# A nanobody interface with a PqqD family protein

The target was a PqqD family protein from Paracoccaceae.

Target sequence: MSKNKFEVPSESIVHEEFDGDLVILNLETGQYFGLNLTASLIWNALMQGASADSLASINGISSTLQSFITRLVDLGLVVETTSPGTQPDPVLKKSLEDASAAPDLEIYDDLSDLILADPIHDVDNAEGWPKMPGQS

Starting nanobody, numbered sequentially along the chain: QVQLQESGGGLVQAGGSLRLSCAASGSTSDPFMEGWYRQAPGKQRELVAAILFGGFSAYANSVKGRFTISRDNAANTVYLQMNSLKPEDTAVYYCNVGETFDRSSGNNYWGQGTQVTVSS

All structures and outcomes below are a structural model's predictions, plausible but never checked by experiment.

## CDR2 and its CDR1 neighbours

In step 1, A58F+E99K was predicted to make a far better binder than the starting design, the first parent. The start had no reliable placement on the target. Now the binder's Phe58, in CDR2, lay against target Leu27, Leu114, Ile115 and Leu116, while Lys99 in CDR3 only grazed target Phe18. A phenyl ring can cover an aliphatic patch that alanine cannot, which may explain the gain, although neither substitution was tested alone. This variant became the parent.

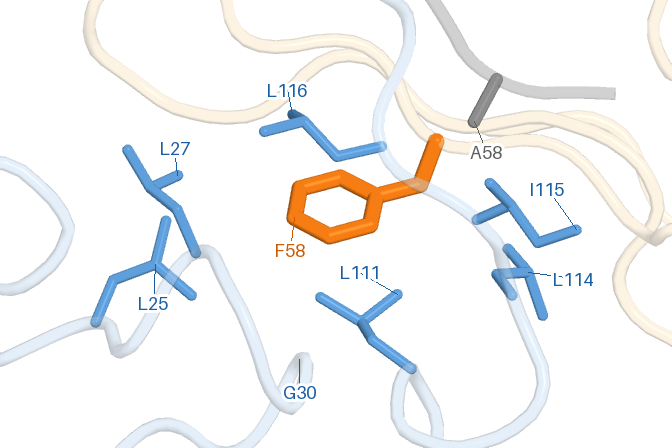
A58F near target Leu27, Leu114, Ile115 and Leu116, with the old side chain gray, the new one orange and target residues blue. These views use one predicted model apiece and draw its polar contacts as dashes; the text counts only contacts that most of the models share.

In step 2, F53L+S57T was a large predicted loss for binding. In the parent's CDR2, Phe53 rested on target Val14, His15, Glu16, Phe18 and Leu25, and Ser57 made a backbone-to-backbone hydrogen bond with target Ala117. The variant could not be placed with confidence. Losing the broad ring, adding a branched side chain beside the backbone bond, or both could have been responsible. The parent was kept.

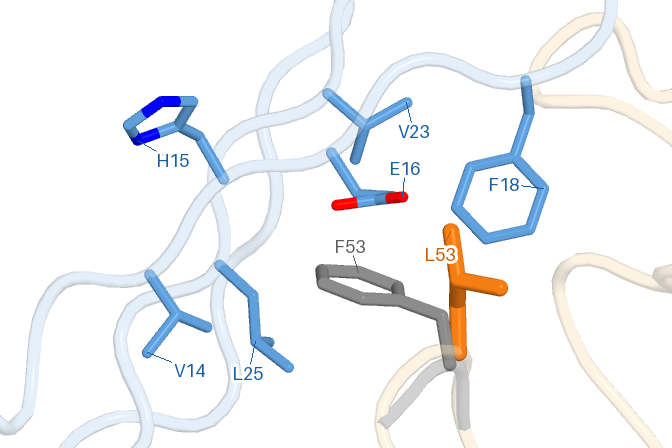
F53L, with the variant laid onto the parent's pose, near target Val14, His15, Glu16, Phe18 and Leu25.

In step 3, the F32M+F58V variant's computed affinity was far lower than the parent's. The binder's Phe32, in CDR1, had sat against target Phe18, Val23 and Tyr32, and Phe58 had covered the patch around target Leu114. With both rings gone, no dependable binding arrangement emerged. The replacements were still hydrophobic, suggesting that size or shape mattered at one or both sites. The pair was discarded.

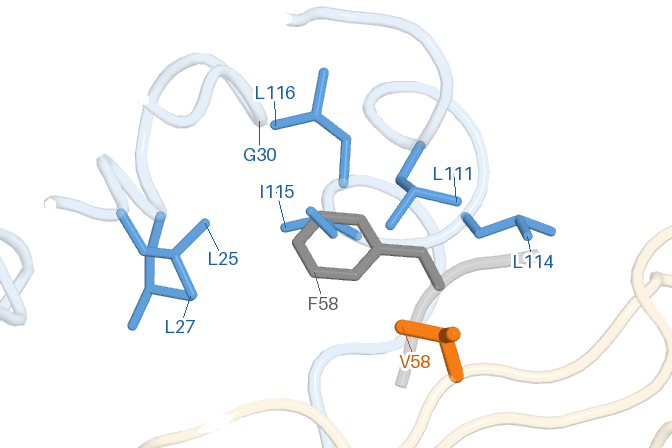
F58V near target Leu27, Leu114, Ile115 and Leu116.

Carrying D30V+F56V in step 4, the binder was expected to attach about as firmly as the parent, which stayed in place. CDR1 residue 30 only brushed target Phe18, whether aspartate or valine. In CDR2, Phe56 had contacted target Val14, Leu27 and Leu116, whereas Val56 met target Trp129 in a shifted pose. The binder's Phe53 lost target Leu25, but its Met33 reached target Tyr32 and its Phe58 reached target Leu111. The new contacts may have offset those surrendered.

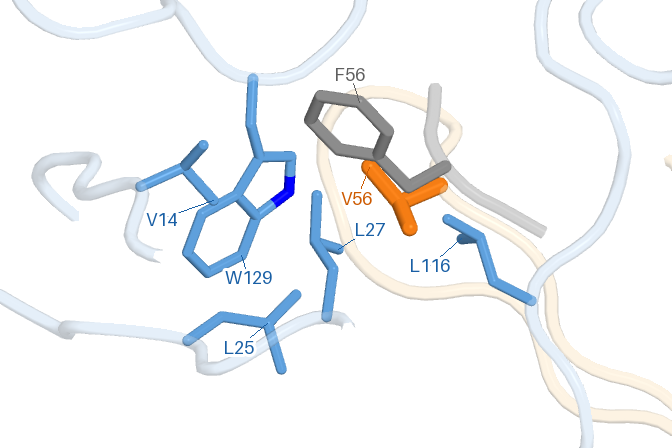
F56V among target Val14, Leu27, Leu116 and Trp129.

In step 5, F32M+F58M left modelled affinity lower, and the parent remained. The binder's Met32 kept target Phe18 and Val23 but missed target Tyr32, while Met58 kept target Leu114, Ile115 and Leu116 but missed Leu27. The pose moved, and Phe101 in CDR3 traded target Asp21 for target Phe33. Since step 3 shared F32M, its heavier loss pointed to position 58, where the longer methionine apparently stood in for the ring better than valine did.

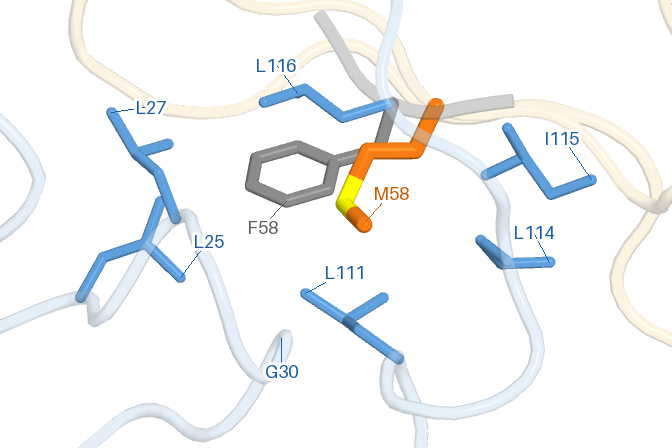
F58M near target Leu27, Leu114, Ile115 and Leu116.

In the S57A+F58L variant of step 6, predicted recognition of the target was poorer than in the parent. Ala57 preserved the bond to target Ala117, which involves only main-chain atoms. Leu58 held target Leu114 and Leu116 and added Leu111, but gave up Leu27 and Ile115. As the pose shifted, the binder's Phe56 exchanged target Leu116 for Pro119. Leucine probably covered the patch less well than a flat ring, though S57A may have contributed. Neither was retained.

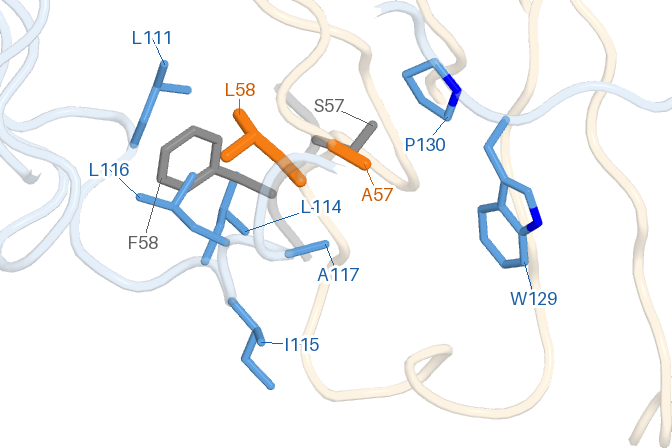
S57A+F58L beside target Leu111, Leu114, Ile115, Leu116 and Ala117.

In step 7, F32Y+F56Y was predicted to leave the binder essentially unchanged, so the parent stood. The binder's new Tyr32 met target Phe18, Val23 and Tyr32, just as phenylalanine had. Tyr56 stayed on target Val14 and Leu27 and swapped Leu116 for Leu25. In the altered pose, binder Leu52 also touched target Tyr32, and Phe58 touched target Leu111. Both sites seemed able to accommodate a hydroxyl on the ring, without evident benefit.

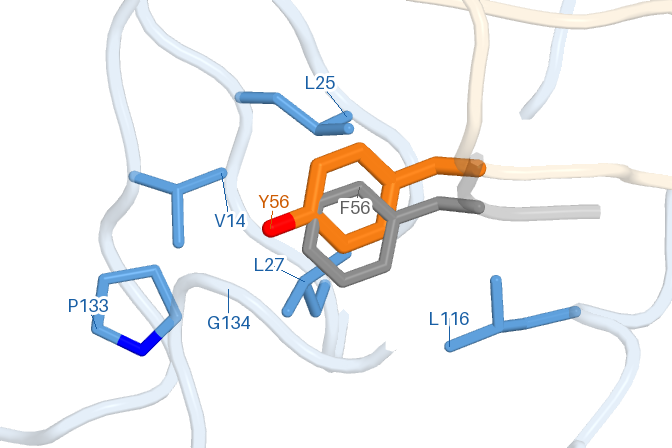
F56Y near target Val14, Leu25, Leu27 and Leu116.

## Position 53 and the surrounding loops

In step 8, F53V+F101S was a large loss for computed binding. The parent's Phe101 lay across target Asp21, Val23, Tyr32, Gly34 and Tyr108, while Phe53 covered the strand surface around target Val14 and Phe18. Small side chains at both positions left the binder without a credible pose. Each ring offered a broad packing face, but their separate contributions could not be told apart here. The variant was dropped.

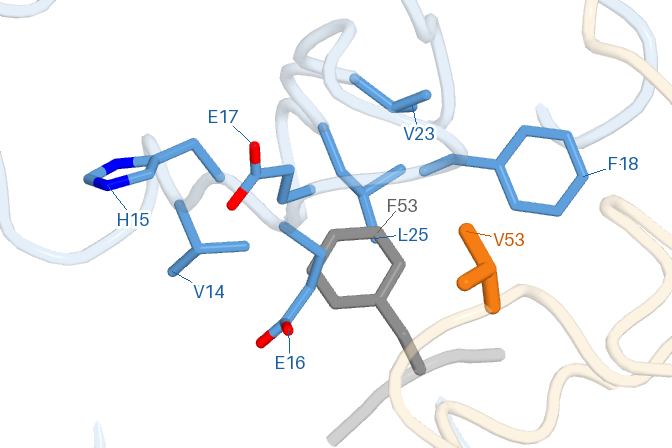
F53V near target Val14, His15, Glu16, Phe18 and Leu25.

In step 9, the F53L variant's predicted affinity was lower than the parent's, and it too was set aside. Leu53 still reached target Glu16 and Phe18 but no longer Val14, His15 or Leu25. The binder's Phe56 picked up target Leu25 and its Thr100 picked up target Phe18, evidently too little to compensate. This single substitution indicated that the site favored the wider aromatic face. The steeper decline in step 2 suggested that S57T had done additional harm there.

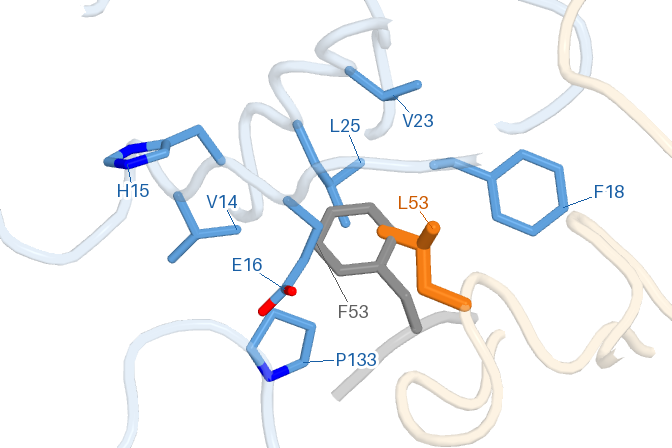
F53L beside target Val14, His15, Glu16, Phe18 and Leu25.

With D30P+I51V in step 10, the binder was expected to hold the target with about equal firmness. Pro30, like the aspartate before it, made only glancing contact with target Phe18. CDR2 residue 51 had no persistent target contact as either isoleucine or valine. Both positions lay outside the main packing surface, which probably explained the tolerance. The parent was unchanged.

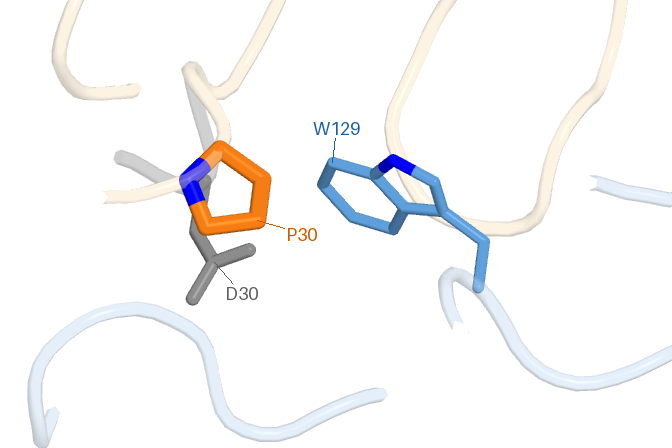
D30P, with the parent laid onto the variant's pose, shown with target Trp129.

## The target's Glu16 and Asp21

In step 11, G55R+F101Y left modelled affinity higher, and the variant became the parent. Gly55 in CDR2 had made no lasting contact, but Arg55 formed a salt bridge with target Glu16, its long cationic side chain reaching a carboxylate beside the Phe53 site. Tyr101 kept the packing of Phe101 and added a hydrogen bond to target Asp21. Either polar interaction could have accounted for the gain.

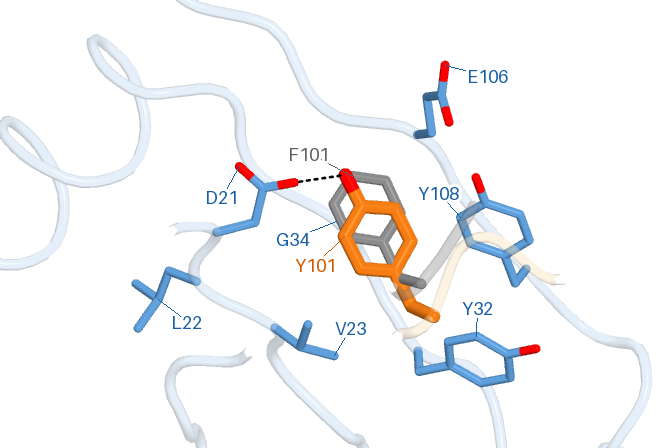
F101Y among target Asp21, Val23, Tyr32, Gly34 and Tyr108.

In step 12, with the reversion Y101F, predicted recognition improved over the new parent, and this variant took its place. Phe101 gave up the hydrogen bond but still packed on target Asp21, Val23, Tyr32, Gly34 and Tyr108. The binder's Thr100 now hydrogen-bonded to target Asp21 and to the backbone of target Phe18, while binder Arg103 lost a salt bridge to target Asp110. Removing the hydroxyl may have freed Asp21 to pair with Thr100. Because only G55R separated this design from the step 1 variant, the arginine could be credited with the earlier gain.

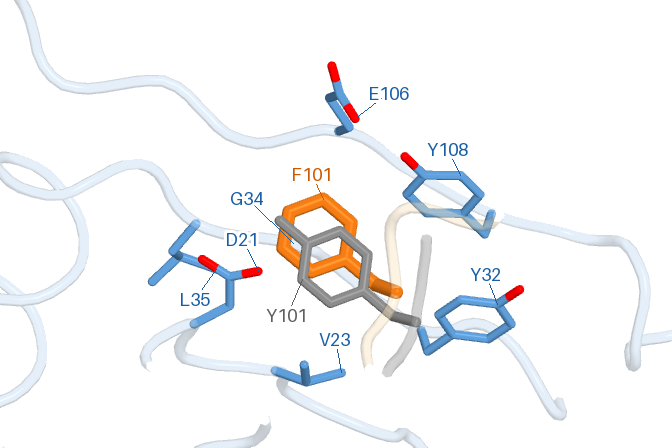
Y101F among target Asp21, Val23, Tyr32, Gly34 and Tyr108.

## The flanks of CDR2

In step 13, Y59F was predicted to give much the same binder as the parent and was not adopted. With either side chain, binder residue 59 made a main-chain hydrogen bond to target Ile115 and rested against target Ala117. Neither interaction appeared to need the hydroxyl.

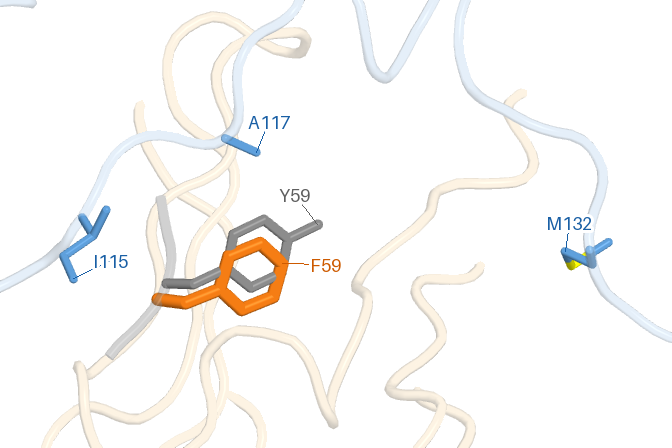
Y59F beside target Ile115 and Ala117.

In step 14, L52K was a large predicted loss for binding, and the parent was kept. The binder's Leu52 had packed on target Leu25 and Leu111, whereas Lys52 retained only Leu111. Binder Met33 also lost target Leu111, although Phe58 gained it. Placing a charge among these leucines, with no salt bridge in return, probably carried a heavy desolvation cost.

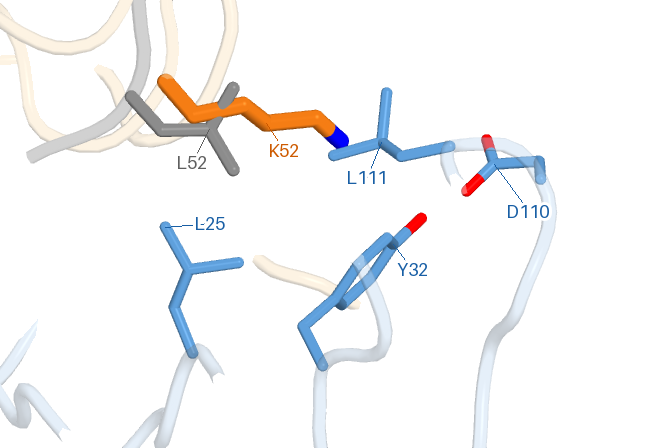
L52K near target Leu25, Tyr32, Asp110 and Leu111.

In step 15, the L52V variant's computed affinity was higher than the parent's, and it was carried forward. Val52 touched target Leu25 and Leu111, exactly as leucine had, so the contacts did not explain the gain. A compact hydrophobic side chain may simply have fitted with less strain.

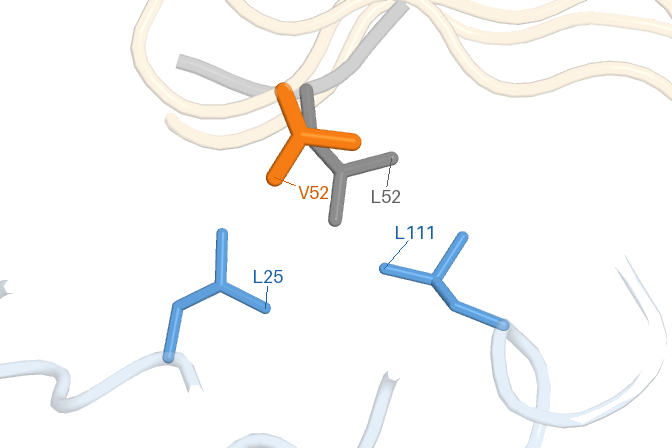
L52V beside target Leu25 and Leu111.

## The whole interface

The best design was that of step 15, which carried L52V+G55R+A58F+E99K. It was predicted to bind far better than the start, with a confidently modelled interface.

Final sequence: QVQLQESGGGLVQAGGSLRLSCAASGSTSDPFMEGWYRQAPGKQRELVAAIVFGRFSFYANSVKGRFTISRDNAANTVYLQMNSLKPEDTAVYYCNVGKTFDRSSGNNYWGQGTQVTVSS

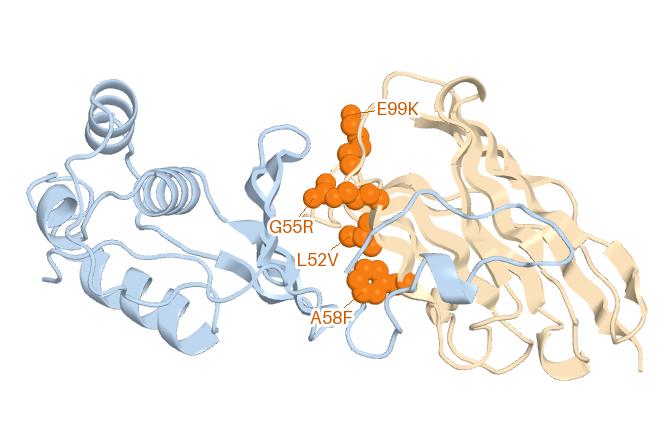
The final complex, with the target pale blue, the binder pale orange and side chains that differ from the start as orange spheres.

The predictions favored a largely hydrophobic binder face built on aromatic rings. Phe53 covered the target's strands around Val14, Phe18 and Leu25, and Phe58 lay on target Leu114 and Leu116. Binder position 32, as phenylalanine or tyrosine, met target Phe18, Val23 and Tyr32. Position 101 did better with phenylalanine than tyrosine against target Val23, Tyr32 and Tyr108. Position 52, facing target Leu25 and Leu111, did best with a small hydrophobic residue.

Polar contacts completed the surface: binder Arg55 paired with target Glu16, Thr100 bonded to target Asp21 and the Phe18 backbone, and the main chain at binder positions 57 and 59 bonded to target Ala117 and Ile115. Positions 30, 51, 56 and 59 tolerated the replacements tried. The predictions argued against lysine at 52, a smaller aliphatic residue at 53 and probably threonine at 57. They also disfavored removing the rings at 32, 58 and 101, although those removals were only tested alongside other substitutions.